# Designing an antibody Fv against a molybdopterin synthase subunit

The target is the molybdopterin synthase sulfur carrier subunit of Bemisia tabaci: MMKARAVISISGAKDLSGEKETQIIVPSSVSRQDLLKDLVSRFSLQAIESIITLAVNEEYILDAEEINLKNGDQLAIIPPLSGG

The starting Fv, numbered sequentially along each chain: VH: QVQLVQSGAEVKKPGASVKVSCKASGYSFFLDLISWVRQAPGQGIEWMGWIVVMLDYTNYAQKVQGRVTMTTDRSTSTAYMDLRSLRSDDTAVYYCARVYLSVDEEEDDDTIMGVWGQGTTVTVSS VL: DVVMTQSPLSLPVTLGQPASISCRSSQSLLYSDGENILNWFQQRPGQSPRRLIYKASNRDSGVPDRFSGSGSGTDFTLKISRVEAEDVGFYYCMQNLHLPFTFGGGTKVEIK

Here is the predicted structure of the unmutated complex.
Amino acid sequence: MMKARAVISISGAKDLSGEKETQIIVPSSVSRQDLLKDLVSRFSLQAIESIITLAVNEEYILDAEEINLKNGDQLAIIPPLSGG
Amino acid sequence: QVQLVQSGAEVKKPGASVKVSCKASGYSFFLDLISWVRQAPGQGIEWMGWIVVMLDYTNYAQKVQGRVTMTTDRSTSTAYMDLRSLRSDDTAVYYCARVYLSVDEEEDDDTIMGVWGQGTTVTVSS
Amino acid sequence: DVVMTQSPLSLPVTLGQPASISCRSSQSLLYSDGENILNWFQQRPGQSPRRLIYKASNRDSGVPDRFSGSGSGTDFTLKISRVEAEDVGFYYCMQNLHLPFTFGGGTKVEIK
Repeated sequence: MMKARAVISISGAKDLSGEKETQIIVPSSVSRQDLLKDLVSRFSLQAIESIITLAVNEEYILDAEEINLKNGDQLAIIPPLSGG
Repeated sequence: QVQLVQSGAEVKKPGASVKVSCKASGYSFFLDLISWVRQAPGQGIEWMGWIVVMLDYTNYAQKVQGRVTMTTDRSTSTAYMDLRSLRSDDTAVYYCARVYLSVDEEEDDDTIMGVWGQGTTVTVSS
Repeated sequence: DVVMTQSPLSLPVTLGQPASISCRSSQSLLYSDGENILNWFQQRPGQSPRRLIYKASNRDSGVPDRFSGSGSGTDFTLKISRVEAEDVGFYYCMQNLHLPFTFGGGTKVEIK
């Protein structure tokens, strides 16, 4: 299986701490659902899976059946808006 | 090595507030999920809420909803739990606990550990 | 809220003998990837809790082989194959799939 080194970042984060992102290895060709399950498992987010969404390079992954990723692509896990 | 070190014991009167700190070391705080739980004397463990540091997402147990705020300071790798309008039945040992995340497929065993702080005793007495 | 029911509440065990603790949830803990999002914790007297088992059957790092977890869906079991003196304390199951997260009421293991 071909792999890509994607960059995970926080959507909307403006933290100056220097820890805004991390790199992960994912399949370079993967369905939206499989990618979401993979990320949910890695970050232990099962309880909120139904309320988070994914974006690749600042575009939501809404109806795509298959996602093609390359090294350096940015993945964002976008949480629900909470009170703010 | 991964550690969570909590602030010291507190004695409060009803109606006051308490803010417990939980400092993480030995791993990237950005990837943490921090749960706060409490254990009243002689009782079981009650989940109060969590904060997903990466997402700045919180969820609070209904019993404490409206009285609790969970925050983080990434520059100091510290999580905070602020409980307001204290009552005598808030007397408990408060723990922070983290889920150790696996972010690399090749290190799955070493990156999946549950770590708890040493506990912070909060006594609320009139 | 998901109710977690443990049995027994108190478990006196002879040193060197097996112990078995049951945990039942009011809702399935099976996630869509086939894993059960169920944890077991140990709390020794005077100490903070320690995770023993995650995802129903996986031992945490440094947890002795005598501890094992099993079960799926709503019924889960923690087993200690040969109880040692250091195993005295309380054991809790916890589900981590449905908010709010909930703990079982605990099982006290003691040497008789």

Nothing here is measured: every structure and every effect on binding is a model's prediction.

## 1. Light 31 and 101

With the starting design as our template, is light Tyr31→Arg/Phe101→Tyr a gain, a loss or neutral for binding?

Prediction: A large loss. In the template, Tyr31 lies against target Val40, Gln46 and Glu49, hydrogen-bonding to the last, while Phe101 covers target Ala47. The variant cannot be placed reliably, so its contacts are unknown and neither swap can be singled out.

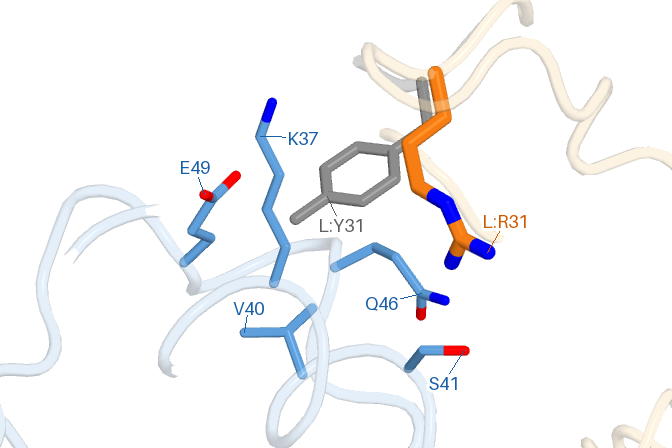
Light Tyr31→Arg overlaid on the template's pose near target Val40, Gln46 and Glu49, with the old side chain gray, the new orange and the target blue. Throughout, dashed lines are the polar contacts of just the one model drawn; some don't hold up in repeat predictions, and the text doesn't count them.

## 2. Heavy 30 and 55

What does heavy Phe30→Gln/Leu55→Val do to target engagement?

Prediction: Probably weaker engagement. Phe30 rests on target Ile10, Lys20 and Glu21, and Leu55 on target Leu45, Ile77 and Pro79. Both swaps remove hydrophobic surface, which may matter, but the variant's placement is too uncertain to tell.

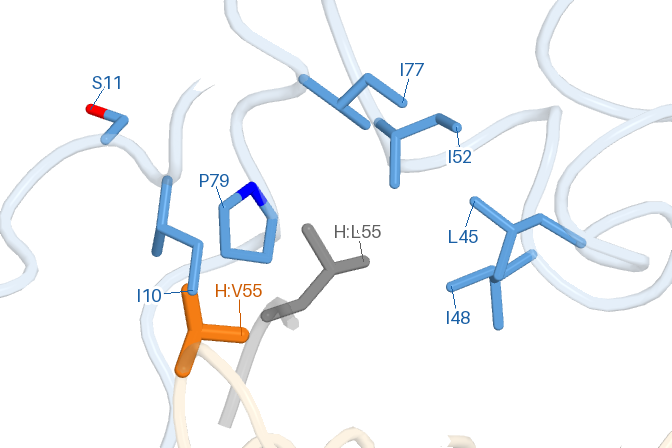
Heavy Leu55→Val overlaid on the template's pose near target Leu45, Ile77 and Pro79.

## 3. Heavy 33

Is binding increased, decreased or unchanged by heavy Leu33→Ser?

Prediction: Increased. Leucine sits against target Ser44, whereas serine only grazes target Phe43 and Leu45. The pose shifts, and heavy Tyr100 takes up the Ser44 contact. Removing bulk from this CDR-H1 position plausibly lets the Fv settle better. This variant becomes the template.

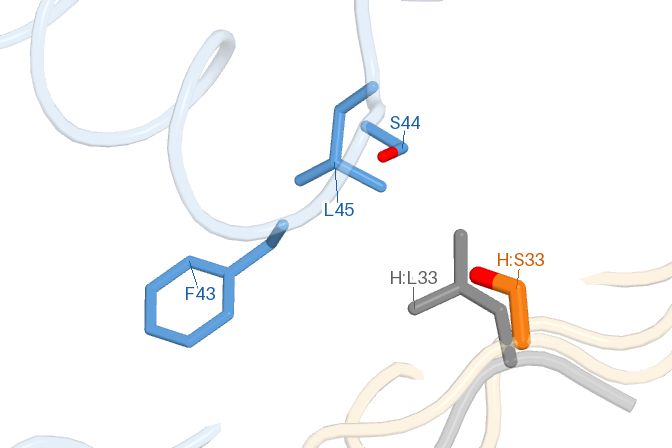
Heavy Leu33→Ser beside target Phe43, Ser44 and Leu45.

## 4. Heavy 52 and 100

Would you label heavy Val52→Pro/Tyr100→Glu a gain, a loss or neutral?

Prediction: A loss. Proline keeps valine's contact with target Leu45, which heavy Leu55 now also reaches, but glutamate hardly meets target Ser44, where tyrosine rested. Heavy Met54 also loses target Ile10, and heavy Tyr57 loses target Ile51. Either swap could be loosening the fit.

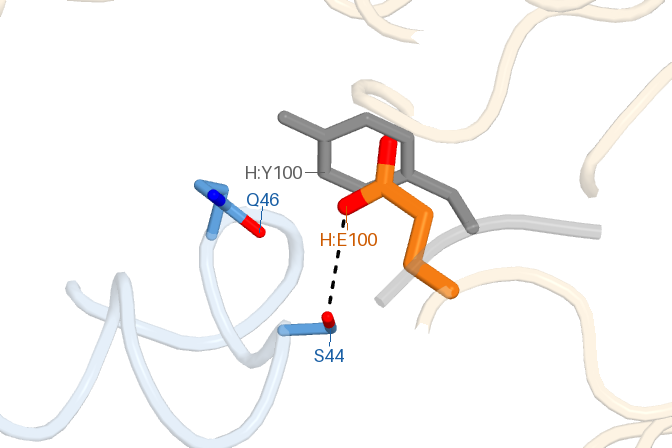
Heavy Tyr100→Glu beside target Ser44 and Gln46.

## 5. Heavy 57 and light 97

How does engagement respond to heavy Tyr57→Ser/light Leu97→Arg?

Prediction: It probably weakens. Tyr57, in CDR-H2, covers target Ile48, Ile51 and Pro80, while serine holds no lasting contact. Arg97 replaces leucine's packing against target Gln46 with a hydrogen bond to its backbone, and heavy Tyr100 slips off target Ser44. The new bond apparently cannot repay the lost packing.

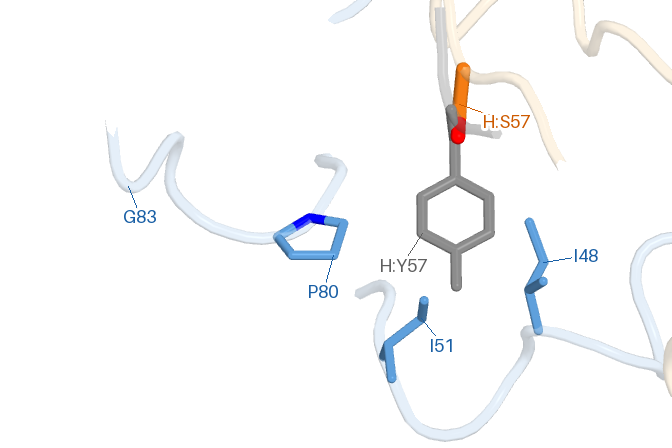
Heavy Tyr57→Ser beside target Ile48, Ile51 and Pro80.

## 6. Heavy 54

Does heavy Met54→Ile raise binding, lower it or leave it unchanged?

Prediction: It lowers it. Methionine reaches target Ile10, Ser11, Phe43 and Ile77; isoleucine merely brushes target Gly12. Heavy Phe30 and Tyr100 lose contacts too, and heavy Glu105 approaches the like-charged target Asp38. Hydrophobicity alone seems insufficient here without methionine's long, flexible shape.

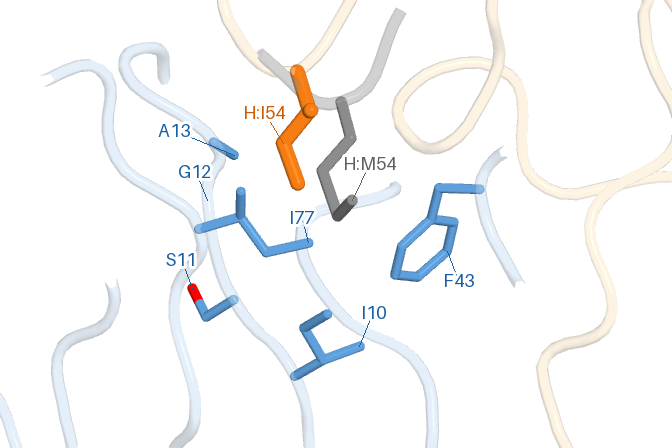
Heavy Met54→Ile among target Ile10, Ser11, Gly12, Phe43 and Ile77.

## 7. Heavy 54 and 100

Is heavy Met54→His/Tyr100→Thr a gain, a loss or neutral?

Prediction: A loss. Threonine preserves tyrosine's contact with target Ser44, but histidine gives up methionine's packing and only skims target Lys14 and Ile77. A polar ring looks ill suited to this hydrophobic site, though the paired swaps leave the cause open.

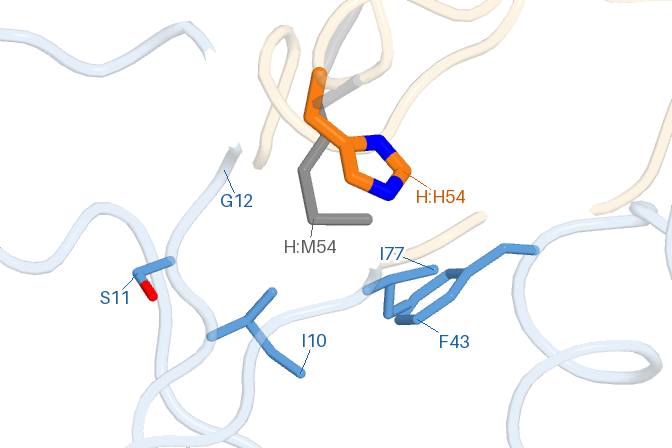
Heavy Met54→His near target Ile10, Phe43 and Ile77.

## 8. Heavy 57 and light 99

What follows for engagement from heavy Tyr57→Ser/light Leu99→Gly?

Prediction: Probably much weaker engagement. The swaps remove the ring over target Ile48, Ile51 and Pro80 and the leucine over target Ala47, and no dependable binding arrangement emerges. Stripping cover from adjacent hydrophobic residues may leave this region unanchored.

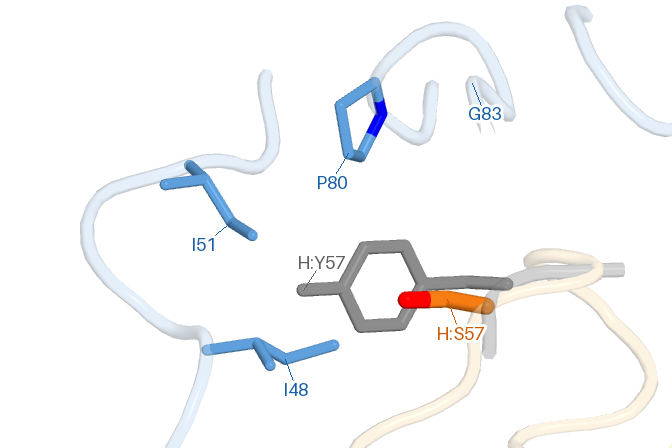
Heavy Tyr57→Ser near target Ile48, Ile51 and Pro80.

## 9. Heavy 30

With heavy Phe30→Lys, is binding increased, decreased or unchanged?

Prediction: About unchanged. In this template, phenylalanine lies against target Asp15 and Thr22. Lysine instead runs along target Ile10, forms salt bridges with Asp15 and Glu19, and hydrogen-bonds to the Lys20 backbone. Heavy Val103 gains target Phe43, while heavy Tyr100 loses target Ser44. Charge pairing on this exposed loop may simply offset the lost ring. The template keeps Phe30.

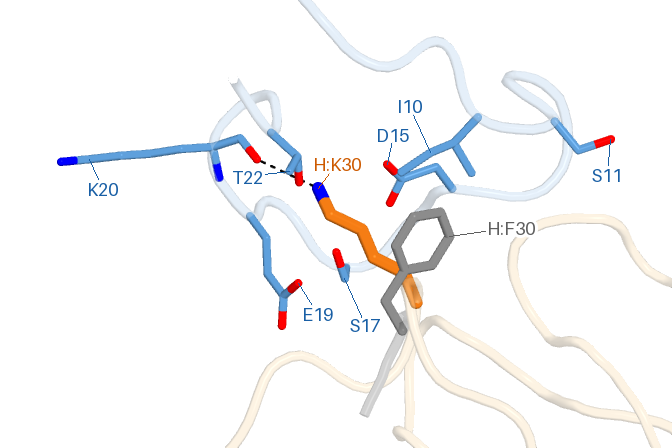
Heavy Phe30→Lys among target Ile10, Asp15, Glu19, Lys20 and Thr22.

## 10. Heavy 33

Should heavy Ser33→Asp count as a gain, a loss or neutral?

Prediction: A loss. Like serine, aspartate only grazes target Phe43 and Leu45, now along with Ser44, and heavy Met54 loses target Ile10. None of those target residues offers a countercharge. Taking leucine, serine and aspartate together, this position seems to prefer something small and uncharged.

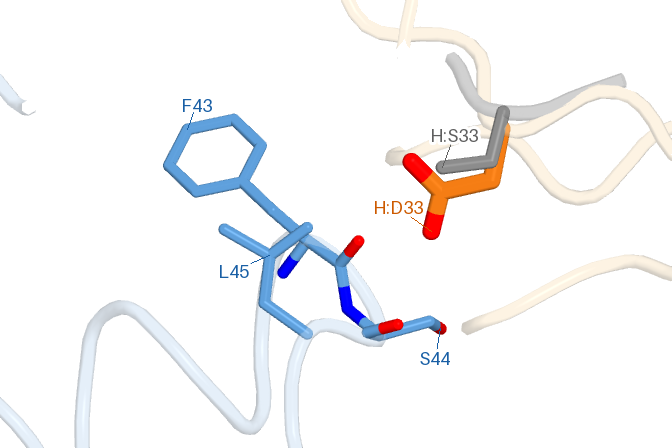
Heavy Ser33→Asp beside target Phe43, Ser44 and Leu45.

## 11. Light 32 and 99

What consequence does light Ser32→Val/Leu99→Asp have for engagement?

Prediction: Probably weaker engagement. Ser32 lightly contacts target Lys37 and Glu49, and valine keeps only a faint touch on Lys37. Asp99 scarcely reaches target Ala47, which leucine covers, and heavy Met54 loses target Ile10. A carboxylate is a poor partner for alanine's methyl group, although either swap may contribute.

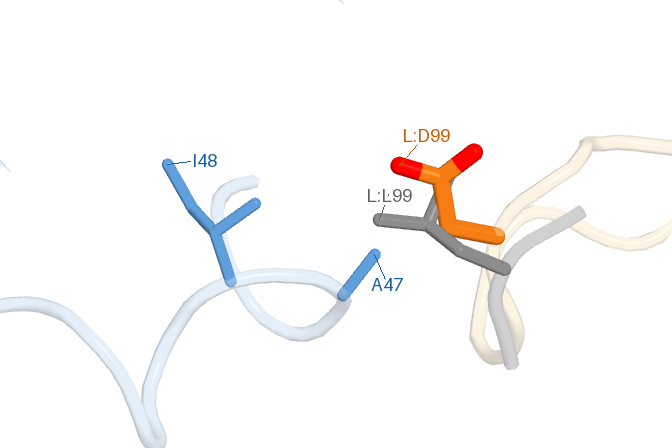
Light Leu99→Asp beside target Ala47 and Ile48.

## 12. Heavy 55 and 101

Does binding rise, fall or hold with heavy Leu55→Ile/Leu101→Tyr?

Prediction: It rises. Isoleucine keeps leucine's contacts with target Ile77 and Pro79. In CDR-H3, Leu101 only skirts target Arg42, Phe43 and Ser44, whereas tyrosine settles against Phe43. Heavy Ser102 and Val103 gain backbone hydrogen bonds to target Arg42, and heavy Met54 reaches target Ile8, though heavy Tyr100 loses its packing against Ser44.

Aromatic contact may steady the loop, but neither swap is tested alone. Both enter the template, joining heavy Ser33.

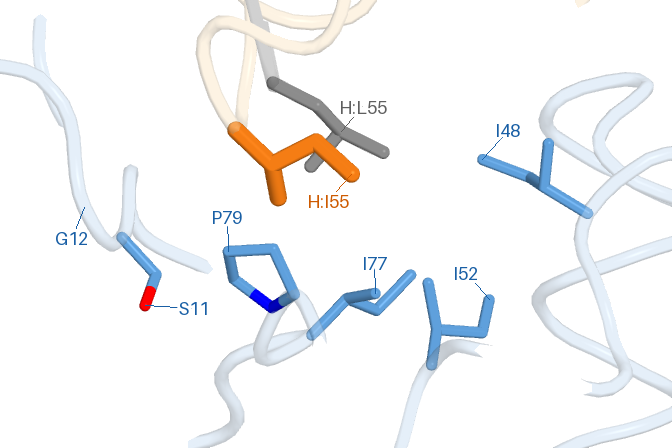
Heavy Leu55→Ile near target Ile77 and Pro79.

## 13. Heavy 31 and 100

Which label fits heavy Leu31→Tyr/Tyr100→Trp: gain, loss or neutral?

Prediction: Loss. Tyr31 keeps leucine's contacts with target Thr22 and Phe43 and adds hydrogen bonds to the Lys20 and Thr22 backbone. Trp100 meets Phe43 but lacks Tyr100's backbone hydrogen bond to target Ser44. Heavy Trp50 gains target Ala47 and Ile48, yet heavy Ser28 and Phe30 lose their hold on target Glu19, Lys20 and Glu21. The larger rings may displace their neighbors.

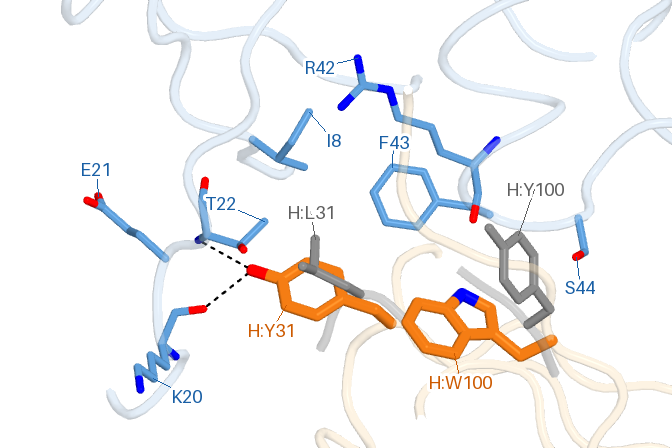
Heavy Leu31→Tyr/Tyr100→Trp near target Lys20, Thr22, Phe43 and Ser44.

## 14. Heavy 57

What happens to engagement with heavy Tyr57→Val?

Prediction: It probably becomes much weaker. Tyrosine spans target Ile48 and Ile51, while valine just brushes target Pro79. Heavy Phe30 also loses target Thr22, and heavy Arg74 its hydrogen bond to the target Glu19 backbone. This lone swap suggests that the site needs the ring's reach, consistent with both Ser57 variants.

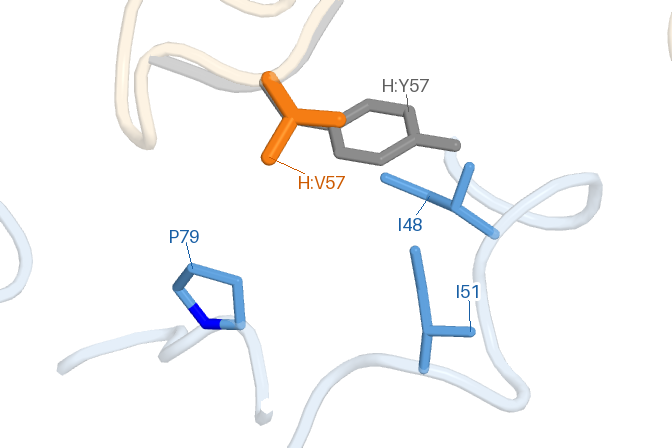
Heavy Tyr57→Val beside target Ile48, Ile51 and Pro79.

## 15. Heavy 54 and 55

Is binding increased, decreased or unchanged by heavy Met54→Arg/Ile55→Leu?

Prediction: Decreased. Methionine nestles against target Ile8 and Phe43 and shares a backbone hydrogen bond with Ser11. Arginine instead contacts target Ile10 and Glu19, bonds to the Glu19 backbone and forms a salt bridge with Asp15. Leu55 keeps target Pro79 but trades Ile77 for Ile52. The pose shifts, moving heavy Phe30 from target Glu19 and Lys20 to Ile8 and Phe43. The new polar bonds apparently fail to compensate for the rearrangement.

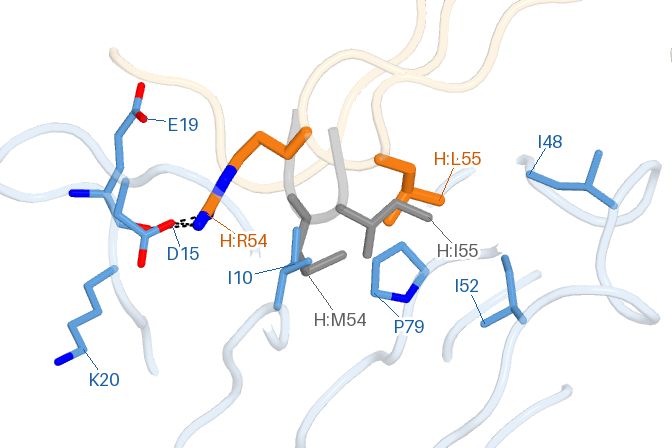
Heavy Met54→Arg/Ile55→Leu near target Ile10, Asp15, Glu19, Ile52 and Pro79.

## 16. Heavy 30

Is heavy Phe30→Tyr a gain, a loss or neutral?

Prediction: A loss. Phenylalanine now lies across target Ser9, Ile10 and Glu19 through Thr22. Tyrosine retains Ile10 and hydrogen-bonds to Thr22, but heavy Ser28 and Arg74 lose their bonds to target Glu19, and heavy Met54 trades target Ile8 for Ile77. Accommodating the hydroxyl may pull the ring out of place.

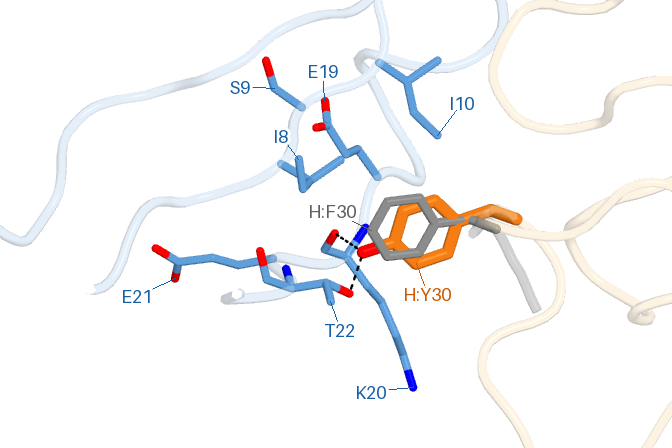
Heavy Phe30→Tyr among target Ser9, Ile10 and Glu19 through Thr22.

## 17. Light 99

What would you expect of engagement after light Leu99→Val?

Prediction: Probably much weaker engagement. Leucine, in CDR-L3, covers target Ala47, which the shorter valine hardly reaches; elsewhere, heavy Met54 gains target Ile77. Reach seems important, as the glycine and aspartate variants also suggest, but these contacts do not explain so large a drop.

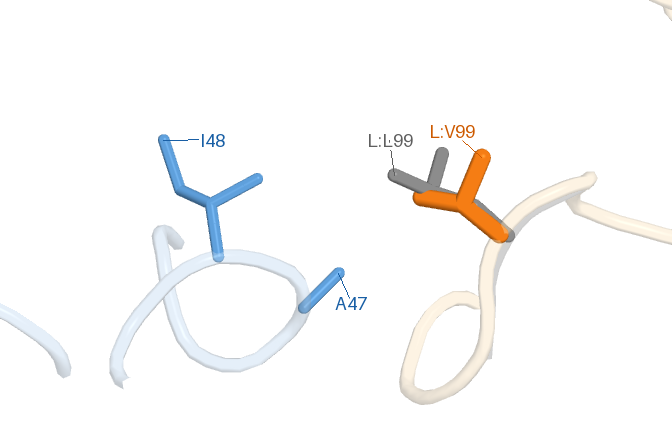
Light Leu99→Val beside target Ala47 and Ile48.

## What this target wants from a binder

The best design is variant 12, carrying heavy Leu33→Ser/Leu55→Ile/Leu101→Tyr: VH: QVQLVQSGAEVKKPGASVKVSCKASGYSFFLDSISWVRQAPGQGIEWMGWIVVMIDYTNYAQKVQGRVTMTTDRSTSTAYMDLRSLRSDDTAVYYCARVYYSVDEEEDDDTIMGVWGQGTTVTVSS VL: DVVMTQSPLSLPVTLGQPASISCRSSQSLLYSDGENILNWFQQRPGQSPRRLIYKASNRDSGVPDRFSGSGSGTDFTLKISRVEAEDVGFYYCMQNLHLPFTFGGGTKVEIK

It is predicted to bind far better than the starting design, with moderate confidence in the modelled interface.

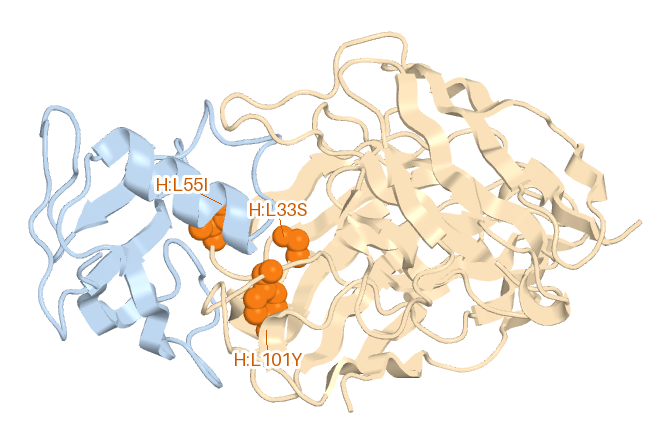
The final complex, with the target pale blue, the binder pale orange and side chains that differ from the start as orange spheres.

The predictions favor well-fitted hydrophobic side chains: flexible heavy Met54 against target Ile8 and Phe43, aromatic heavy Tyr57 across target Ile48 and Ile51, and light Leu99 reaching target Ala47. Heavy Phe30 suits the surface around target Ile10 and Thr22, although lysine does about as well in an earlier template. Heavy 33 does best small and uncharged.

Heavy Ile55, against target Ile77 and Pro79, and heavy Tyr101, against target Phe43, are favored as a pair, accompanied by CDR-H3 backbone bonds to target Arg42. Light Tyr31 supplies packing and a hydrogen bond at target Glu49, though its contribution is never isolated.

The predictions argue against shortening heavy 57 or light 99, replacing heavy Met54, putting an acid at heavy 33, or adding a hydroxyl to heavy Phe30. New hydrogen bonds and salt bridges bring no predicted advantage here when they come at the cost of well-fitted packing.